The binder covered a largely helical surface of 2-amino-4-hydroxy-6-hydroxymethyldihydropteridine pyrophosphokinase from Akkermansia, where two helices and the neighbouring strands and loops presented nonpolar side chains among charged and polar ones. It was a 68-residue minibinder that met this surface with two helices of its own. All structures and binding outcomes described here were computed, and none was measured.

Target sequence: MKRAGIALGSNLGDKNSLMVQARDHLLQMSLSDDPFLQSSLYATSPQGCPHGADDYLNAVVEFTWPGTVEELLVHCQGIERALGRVRSGIRCEPRTADVDIIYVGDMVVNDSPRLILPHPRAHLRKFVLKPLSDIRPGLILPRQDKTVAELLAELDTDEADPLLVSERW

Starting binder sequence: SELKRERRELMMEMRRILVGYIESQGGTDAARDKALDKLVEFMKVRNATNDLDVQEAKIAEIDAELKQ

Folding the sequences together gives this model.
């Protein structure tokens, strides 16, 4: 069993409720003896844009996954579908939740475009690094030689800083 | 605690069956789409009841469907 880091996001609909529901689906898989780590909830804007009504809510969770990586991918995609991500993309979707795998232990996987571990852009984005640093500031992601906290501190980007929305959710 | 563990184990079994199905079909997008629809069906049953027999019956129903 390995520790899985999952990025959660929502930008449409009842965003707070969607974040809670996505978290709860992952929490149901947690083992009583292993901690379920959950970051604060942040509002983030598209790169190069000020904060506004179109902000994402973002968070990161980490827990022990008892199955295979393929089973984790199916689980995450099932949560997205259950929470209203429509299969077509032609119509305006009523709500959306993103449930993305950041890492599974120290695994390196390149099954592009379906699955790449660690997530190929996690180390480049404040909306991942900030919440991840809440729970795992000393983590060194595979293929990196710096901690999450160091990556966040050194990140040179036009992204606005994520805004703390709630420490508990 | 025992119920939570058993419910988690059923969800793991459902995912194992769905991944097995996807692999048996060559990993196609169509197979993955069908598997995800079945996972959502199971999640709805799981959220509607704590009755393990009902959840097990749904898993068996899905498994049989996928093998036909």
């Amino acid at each position: 069993m390995k520790r899985a880091g999952i990025a959660l996001g929502s930008n449409l609909g009842d965003k707070n409720s969607l974040m809670v529901q996505a978290r709860d689906h992952l929490l149901q898989m947690s083992l009583s003896d292993d901690p379920f780590l959950q970051s604060s909830l942040y509002a983030t804007s598209p790169q190069g844009c000020p904060h506004g009504a179109d902000d994402y809510l973002n968070a990161v969770v980490e827990f022990t996954w008892p199955g295979t990586v393929e089973e984790l991918l199916v689980h995450c995609q099932g949560i997205e579908r259950a929470l209203g991500r429509v299969r077509s993309g032609i119509r305006c979707e009523p709500r959306t939740a993103d449930v993305d795998i950041i890492y599974v232990g120290d695994m390196v996987v390149n099954d592009s475009p379906r699955l790449i571990l660690p997530h190929p852009r996690a180390h480049l984005r404040k909306f991942v690094l900030k919440p991840l640093s809440d729970i795992r500031p000393g983590l060194i992601l595979p293929r990196q030689d710096k901690t999450v906290a160091e990556l966040l501190a050194e990140l040179d980007t036009d992204e606005a800083d994520p805004l703390l929305v709630s420490e508990r959710w | 605690s025992e119920l939570k563990r058993e419910r988690r184990e059923l969800m793991m079994e459902m995912r194992r069956i769905l991944v097995g199905y996807i692999e048996s079909q060559g990993g196609t997008d169509a197979a993955r789409d069908k598997a995800l629809d079945k996972l959502v069906e199971f999640m709805k049953v799981r959220n509607a009841t704590n009755d393990l027999d009902v959840q097990e019956a749904k898993i068996a129903e899905i498994d049989a469907e996928l093998k036909q």

Binder helix 1 lay against target M29, W65 and E71, while helix 2 ran past target V74, R81 and A82. Each variant was made from and compared with the working design, the best design up to that point, initially the starting sequence.

## Variant 1: V40A

As a variant of the working design, V40A was predicted to be a weaker binder. Alanine in helix 2 still touched target R81 and A82, presumably filling less space than valine. Elsewhere, binder K4, M11 and L39 gained contacts, but M12 lost target W65 and V19 lost target E70.

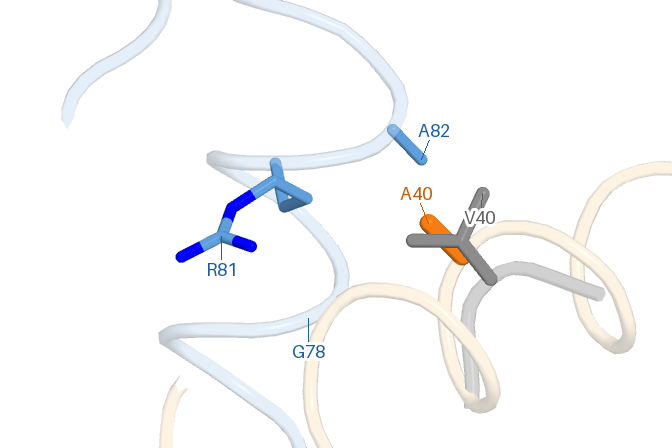
V40A beside target G78, R81 and A82, with the old side chain gray, the new one orange and target residues blue. In every panel, a dashed line is a polar contact in that particular model; some don't hold up in repeat predictions, and the text doesn't count them.

## Variant 2: R32I+V40A

The R32I+V40A change was predicted to hurt binding severely. In helix 2, R32 had rested against target R114, and V40 against target R81 and A82. The variant could not be placed reliably, although its falling further than V40A alone suggested an added cost from R32I.

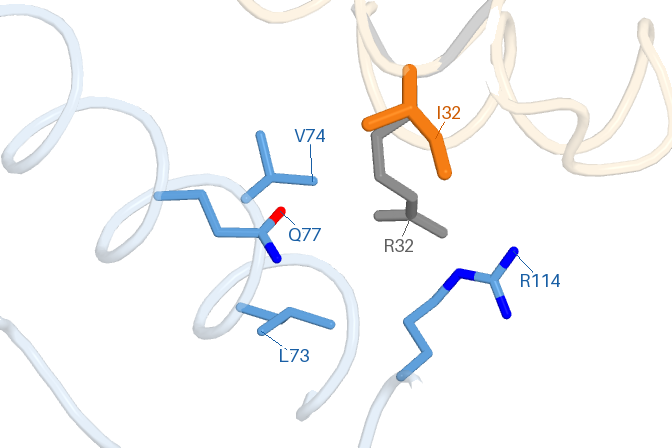
R32I overlaid on the working design's pose, near target V74, Q77 and R114.

## Variant 3: D33L

With D33L, modelled target engagement was greatly reduced. D33 in helix 2 had held target R81 through a salt bridge and a backbone hydrogen bond. No dependable complex emerged, plausibly because leucine cannot pair with a positive charge.

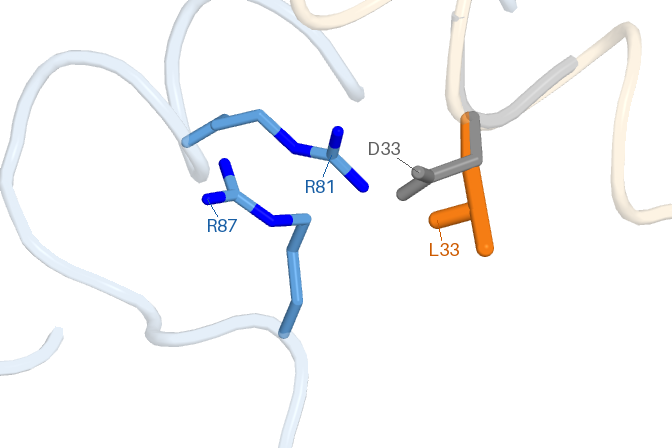
D33L overlaid on the earlier pose, near target R81 and R87.

## Variant 4: R16Y+L39N

Computed against the working design, R16Y+L39N was strongly negative for binding. R16 in helix 1 had only grazed target E71, whereas L39 in helix 2 had covered target V74. The new arrangement was uncertain. Polar asparagine may have suited that valine poorly, but neither replacement was tested alone.

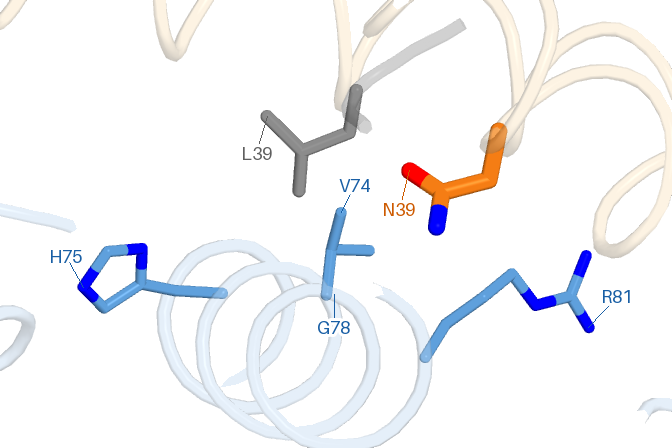
L39N overlaid on the earlier pose, near target V74, H75 and G78.

## Variant 5: L36R

L36R gave a large loss in predicted affinity. This helix 2 leucine had nestled against target V74, Q77 and R81. Arginine yielded no convincing placement, perhaps because it replaced a close nonpolar fit with a long, charged side chain.

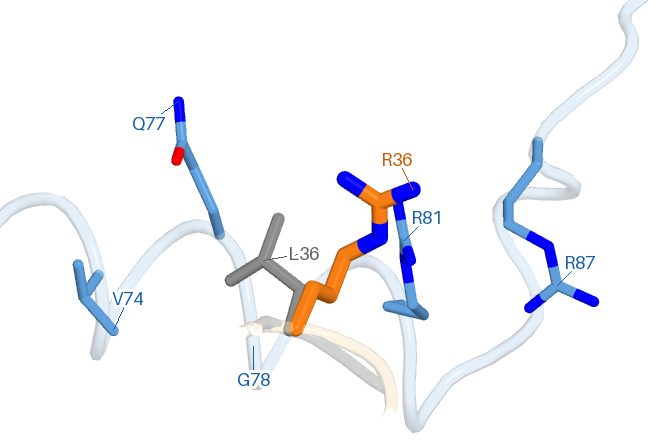
L36R overlaid on the earlier pose, near target V74, Q77 and R81.

## Variant 6: R32D

R32D was predicted to be a much weaker binder than the working design. Reversing the charge might have relieved repulsion from target R114, yet the binder's position became uncertain. The long arginine's packing may have mattered more than its charge mismatch.

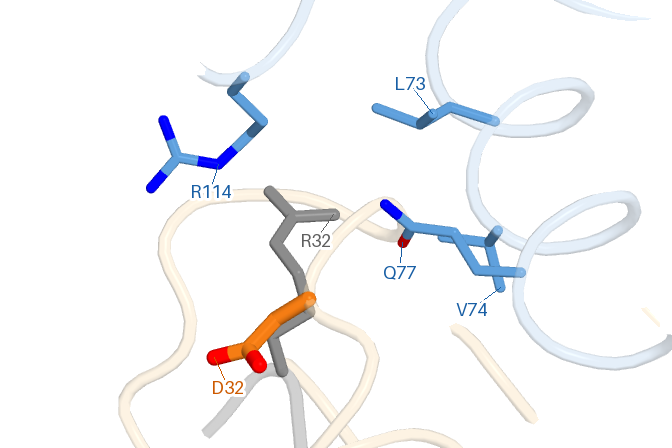
R32D overlaid on the earlier pose, near target Q77 and R114.

## Variant 7: N47H

The N47H change was about neutral for predicted binding and was not retained. N47 in helix 2 had brushed target H25, and histidine made no persistent contact, consistent with a peripheral position.

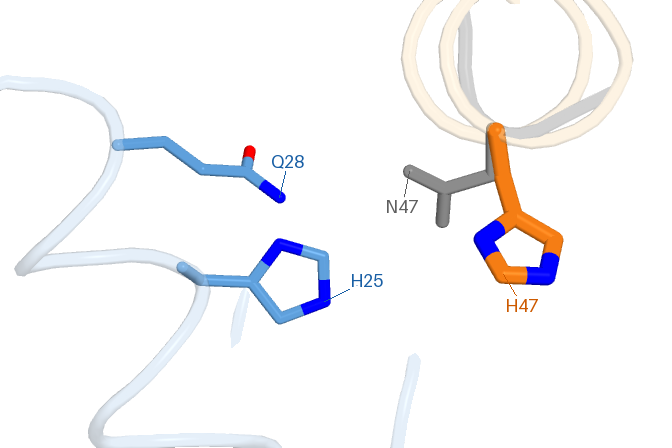
N47H with target H25 and Q28.

## Variant 8: R8E

Modelled engagement fell sharply with R8E. In helix 1, R8 had lain across target M29 and L31 and hydrogen-bonded to the backbone of target S30. Glutamate is shorter and cannot donate such a bond, which may explain why no reliable complex was found.

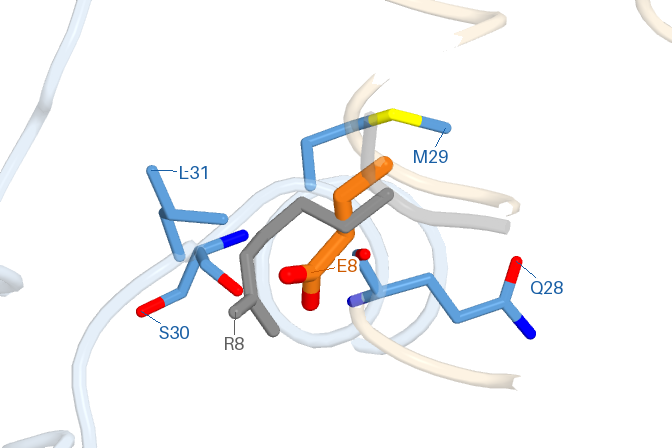
R8E with target M29, S30 and L31.

## Variant 9: D33P

The computed outcome for D33P was strongly negative for binding. Like leucine, proline removed the carboxylate that had paired with target R81 and left the binding mode unresolved. It may also have strained helix 2.

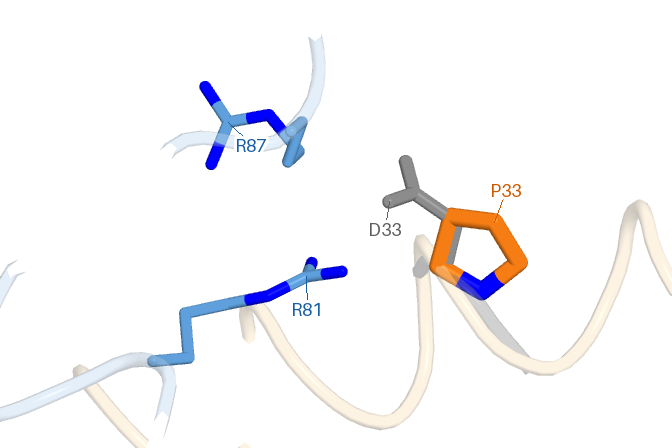
D33P overlaid on the earlier pose, near target R81 and R87.

## Variant 10: D37P

D37P brought a large loss in predicted affinity. Proline still touched target R81, but the aspartate's salt bridge disappeared, as did the backbone hydrogen bond between binder D33 and that arginine. Lost charge pairing and distortion of helix 2 were both plausible causes.

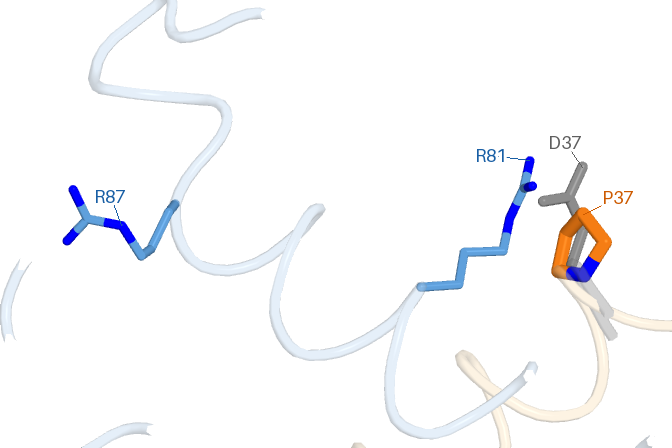
D37P with target R81 and R87.

## Variant 11: V40I

V40I was expected to bind far more weakly than the working design. Valine had fitted against target R81 and A82, whereas isoleucine gave no trustworthy placement. Together with V40A, this suggested a narrow size preference.

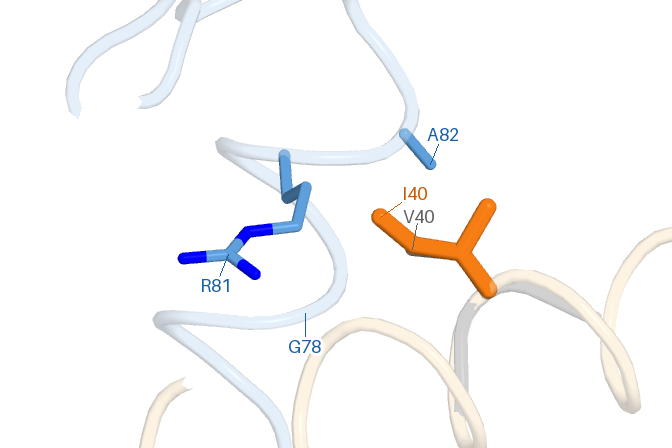
V40I overlaid on the earlier pose, near target G78, R81 and A82.

## Variant 12: R15K+V19E

The R15K+V19E change badly hurt predicted binding. In helix 1, R15 had contacted target M29, W65, E71 and H75, hydrogen-bonding to the last, and V19 had met target E70, E71 and V74. The variant's position was unresolved. The new glutamate may have been repelled by the target's glutamates, although the replacements were not separated.

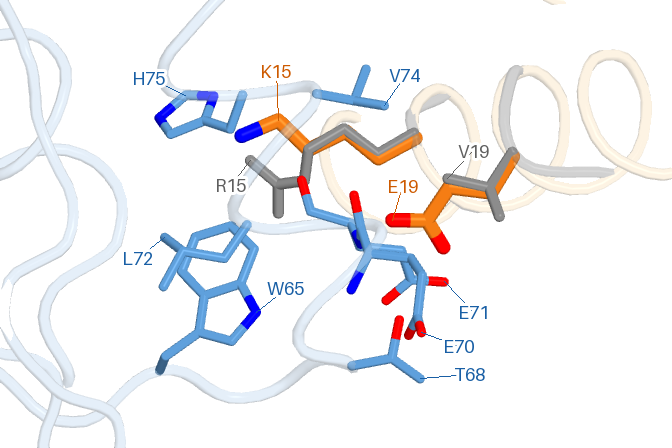
R15K+V19E overlaid on the earlier pose, near target W65, E70, E71, V74 and H75.

## Variant 13: R32N

With R32N, modelled engagement dropped far below that of the working design. Asparagine kept no lasting contact with target R114 or any other partner. The binder shifted, with R8 losing target M29 and L31, and M11 losing target M29. Arginine's reach may therefore have helped orient the whole binder.

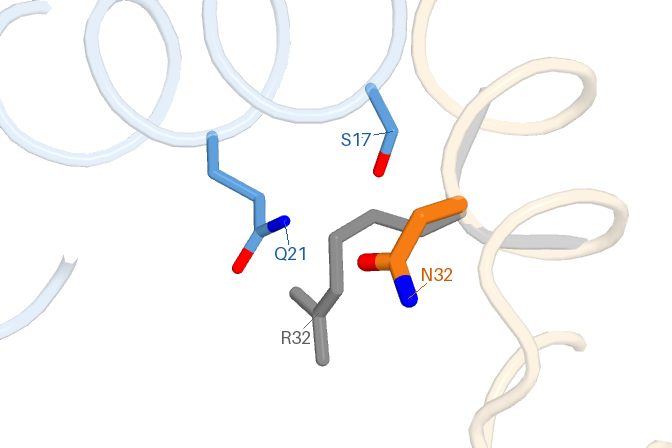
R32N with the old binder overlaid on the new pose, near target S17 and Q21.

## Variant 14: L39W

Computed against the working design, L39W was strongly negative for binding. Leucine had sat against target V74, and tryptophan produced no well-defined complex, possibly because its rings were too bulky for that space.

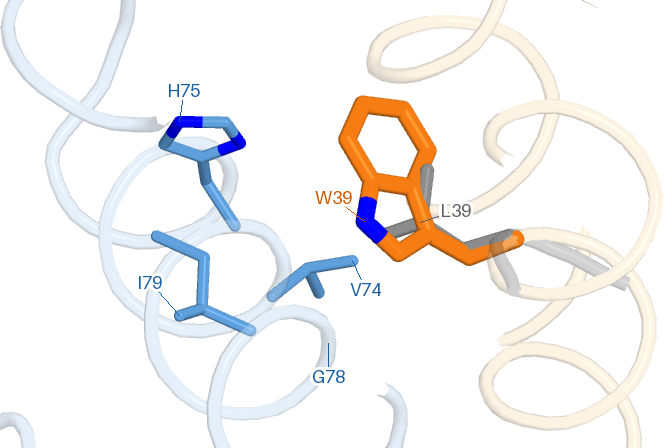
L39W overlaid on the earlier pose, near target V74, H75, G78 and I79.

## Variant 15: L36M

L36M gave a large loss in predicted affinity, leaving the starting sequence as the working design. Methionine touched target V74, Q77 and R81 just as leucine had, so the contacts did not explain the result.

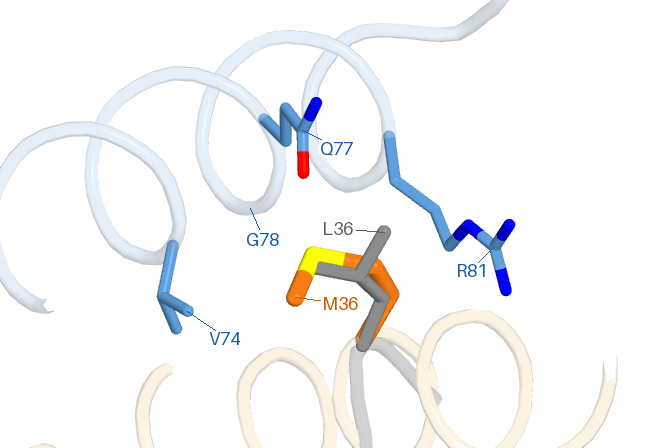
L36M with target V74, Q77 and R81.

## Variant 16: K4R+M43F

K4R+M43F was predicted to be a much stronger binder and became the working design. In helix 1, K4 had only skimmed target L27, Q28 and S30, whereas R4 hydrogen-bonded to the backbones of target L27 and S30 and to the S30 side chain. In helix 2, F43 kept methionine's contacts with target H25, I79 and A82 and added H75 and G78. Arginine offers several hydrogen-bond donors, and a flat ring can cover the hollow left by a glycine. Either or both may have produced the gain.

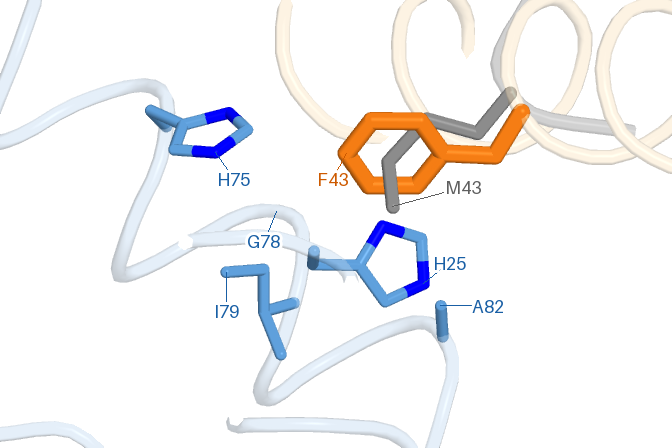
M43F with target H25, H75, G78, I79 and A82.

## Variant 17: R15L

The R15L change, made on top of K4R+M43F, helped predicted binding and was retained. Leucine gave up the contact with target M29 and the hydrogen bond to target H75, but still lay against target W65, E71 and H75 and added V74. Binder R32 also gained a hydrogen bond to target Q77. A compact nonpolar side chain probably suited this partly hydrophobic patch better than a charged one.

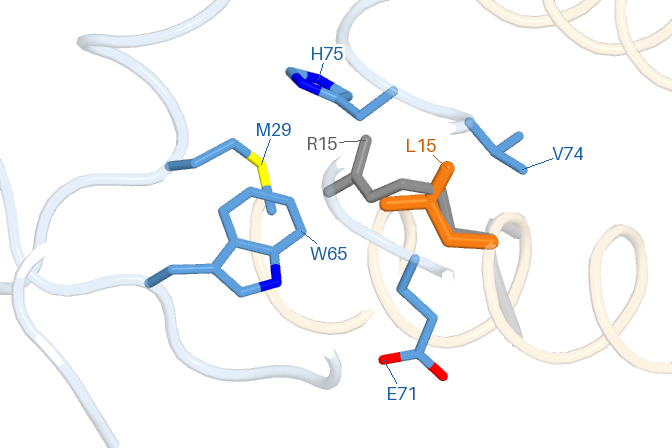
R15L with target M29, W65, E71, V74 and H75.

## The final design and the target's preferences

The best design overall carried K4R+R15L+M43F and was predicted to bind far better than the start, with a confidently modelled interface.

Final binder sequence: SELRRERRELMMEMLRILVGYIESQGGTDAARDKALDKLVEFFKVRNATNDLDVQEAKIAEIDAELKQ

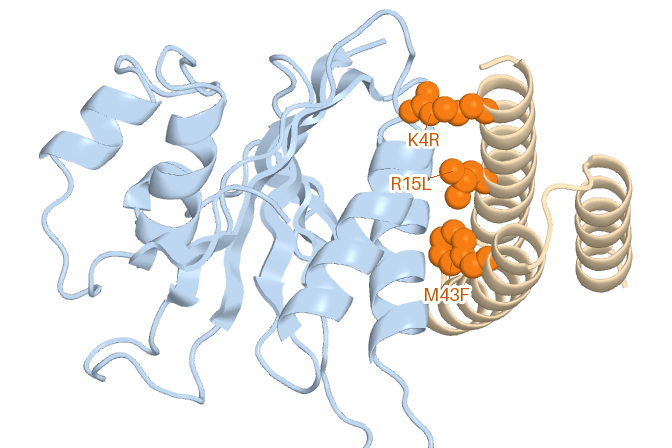
The final complex, with the target pale blue, the binder pale orange and the side chains changed by K4R+R15L+M43F as orange spheres.

The predictions favored a closely fitted nonpolar centre. On binder helix 1, M11, M12, L15 and V19 covered the surface around target M29, W65 and V74. On helix 2, they favored leucines at 36 and 39 against target V74, valine at 40 against target A82 and, in combination with R4, phenylalanine at 43 over target G78.

Around this centre, they favored binder arginines at 4 and 8 to bond with the backbone around target S30, aspartates at 33 and 37 to pair with target R81, and arginine at 32 despite nearby target R114. Binder R46 hydrogen-bonded to target Q28 but was never varied.

They disfavored proline in place of either aspartate, shorter side chains at 32, glutamate at 8, arginine at 36 and tryptophan at 39. Variants that included asparagine at 39 or glutamate at 19 also fared poorly. Even the conservative L36M and V40I were costly in the models, suggesting that this surface required the shape of a side chain to match as well as its chemistry.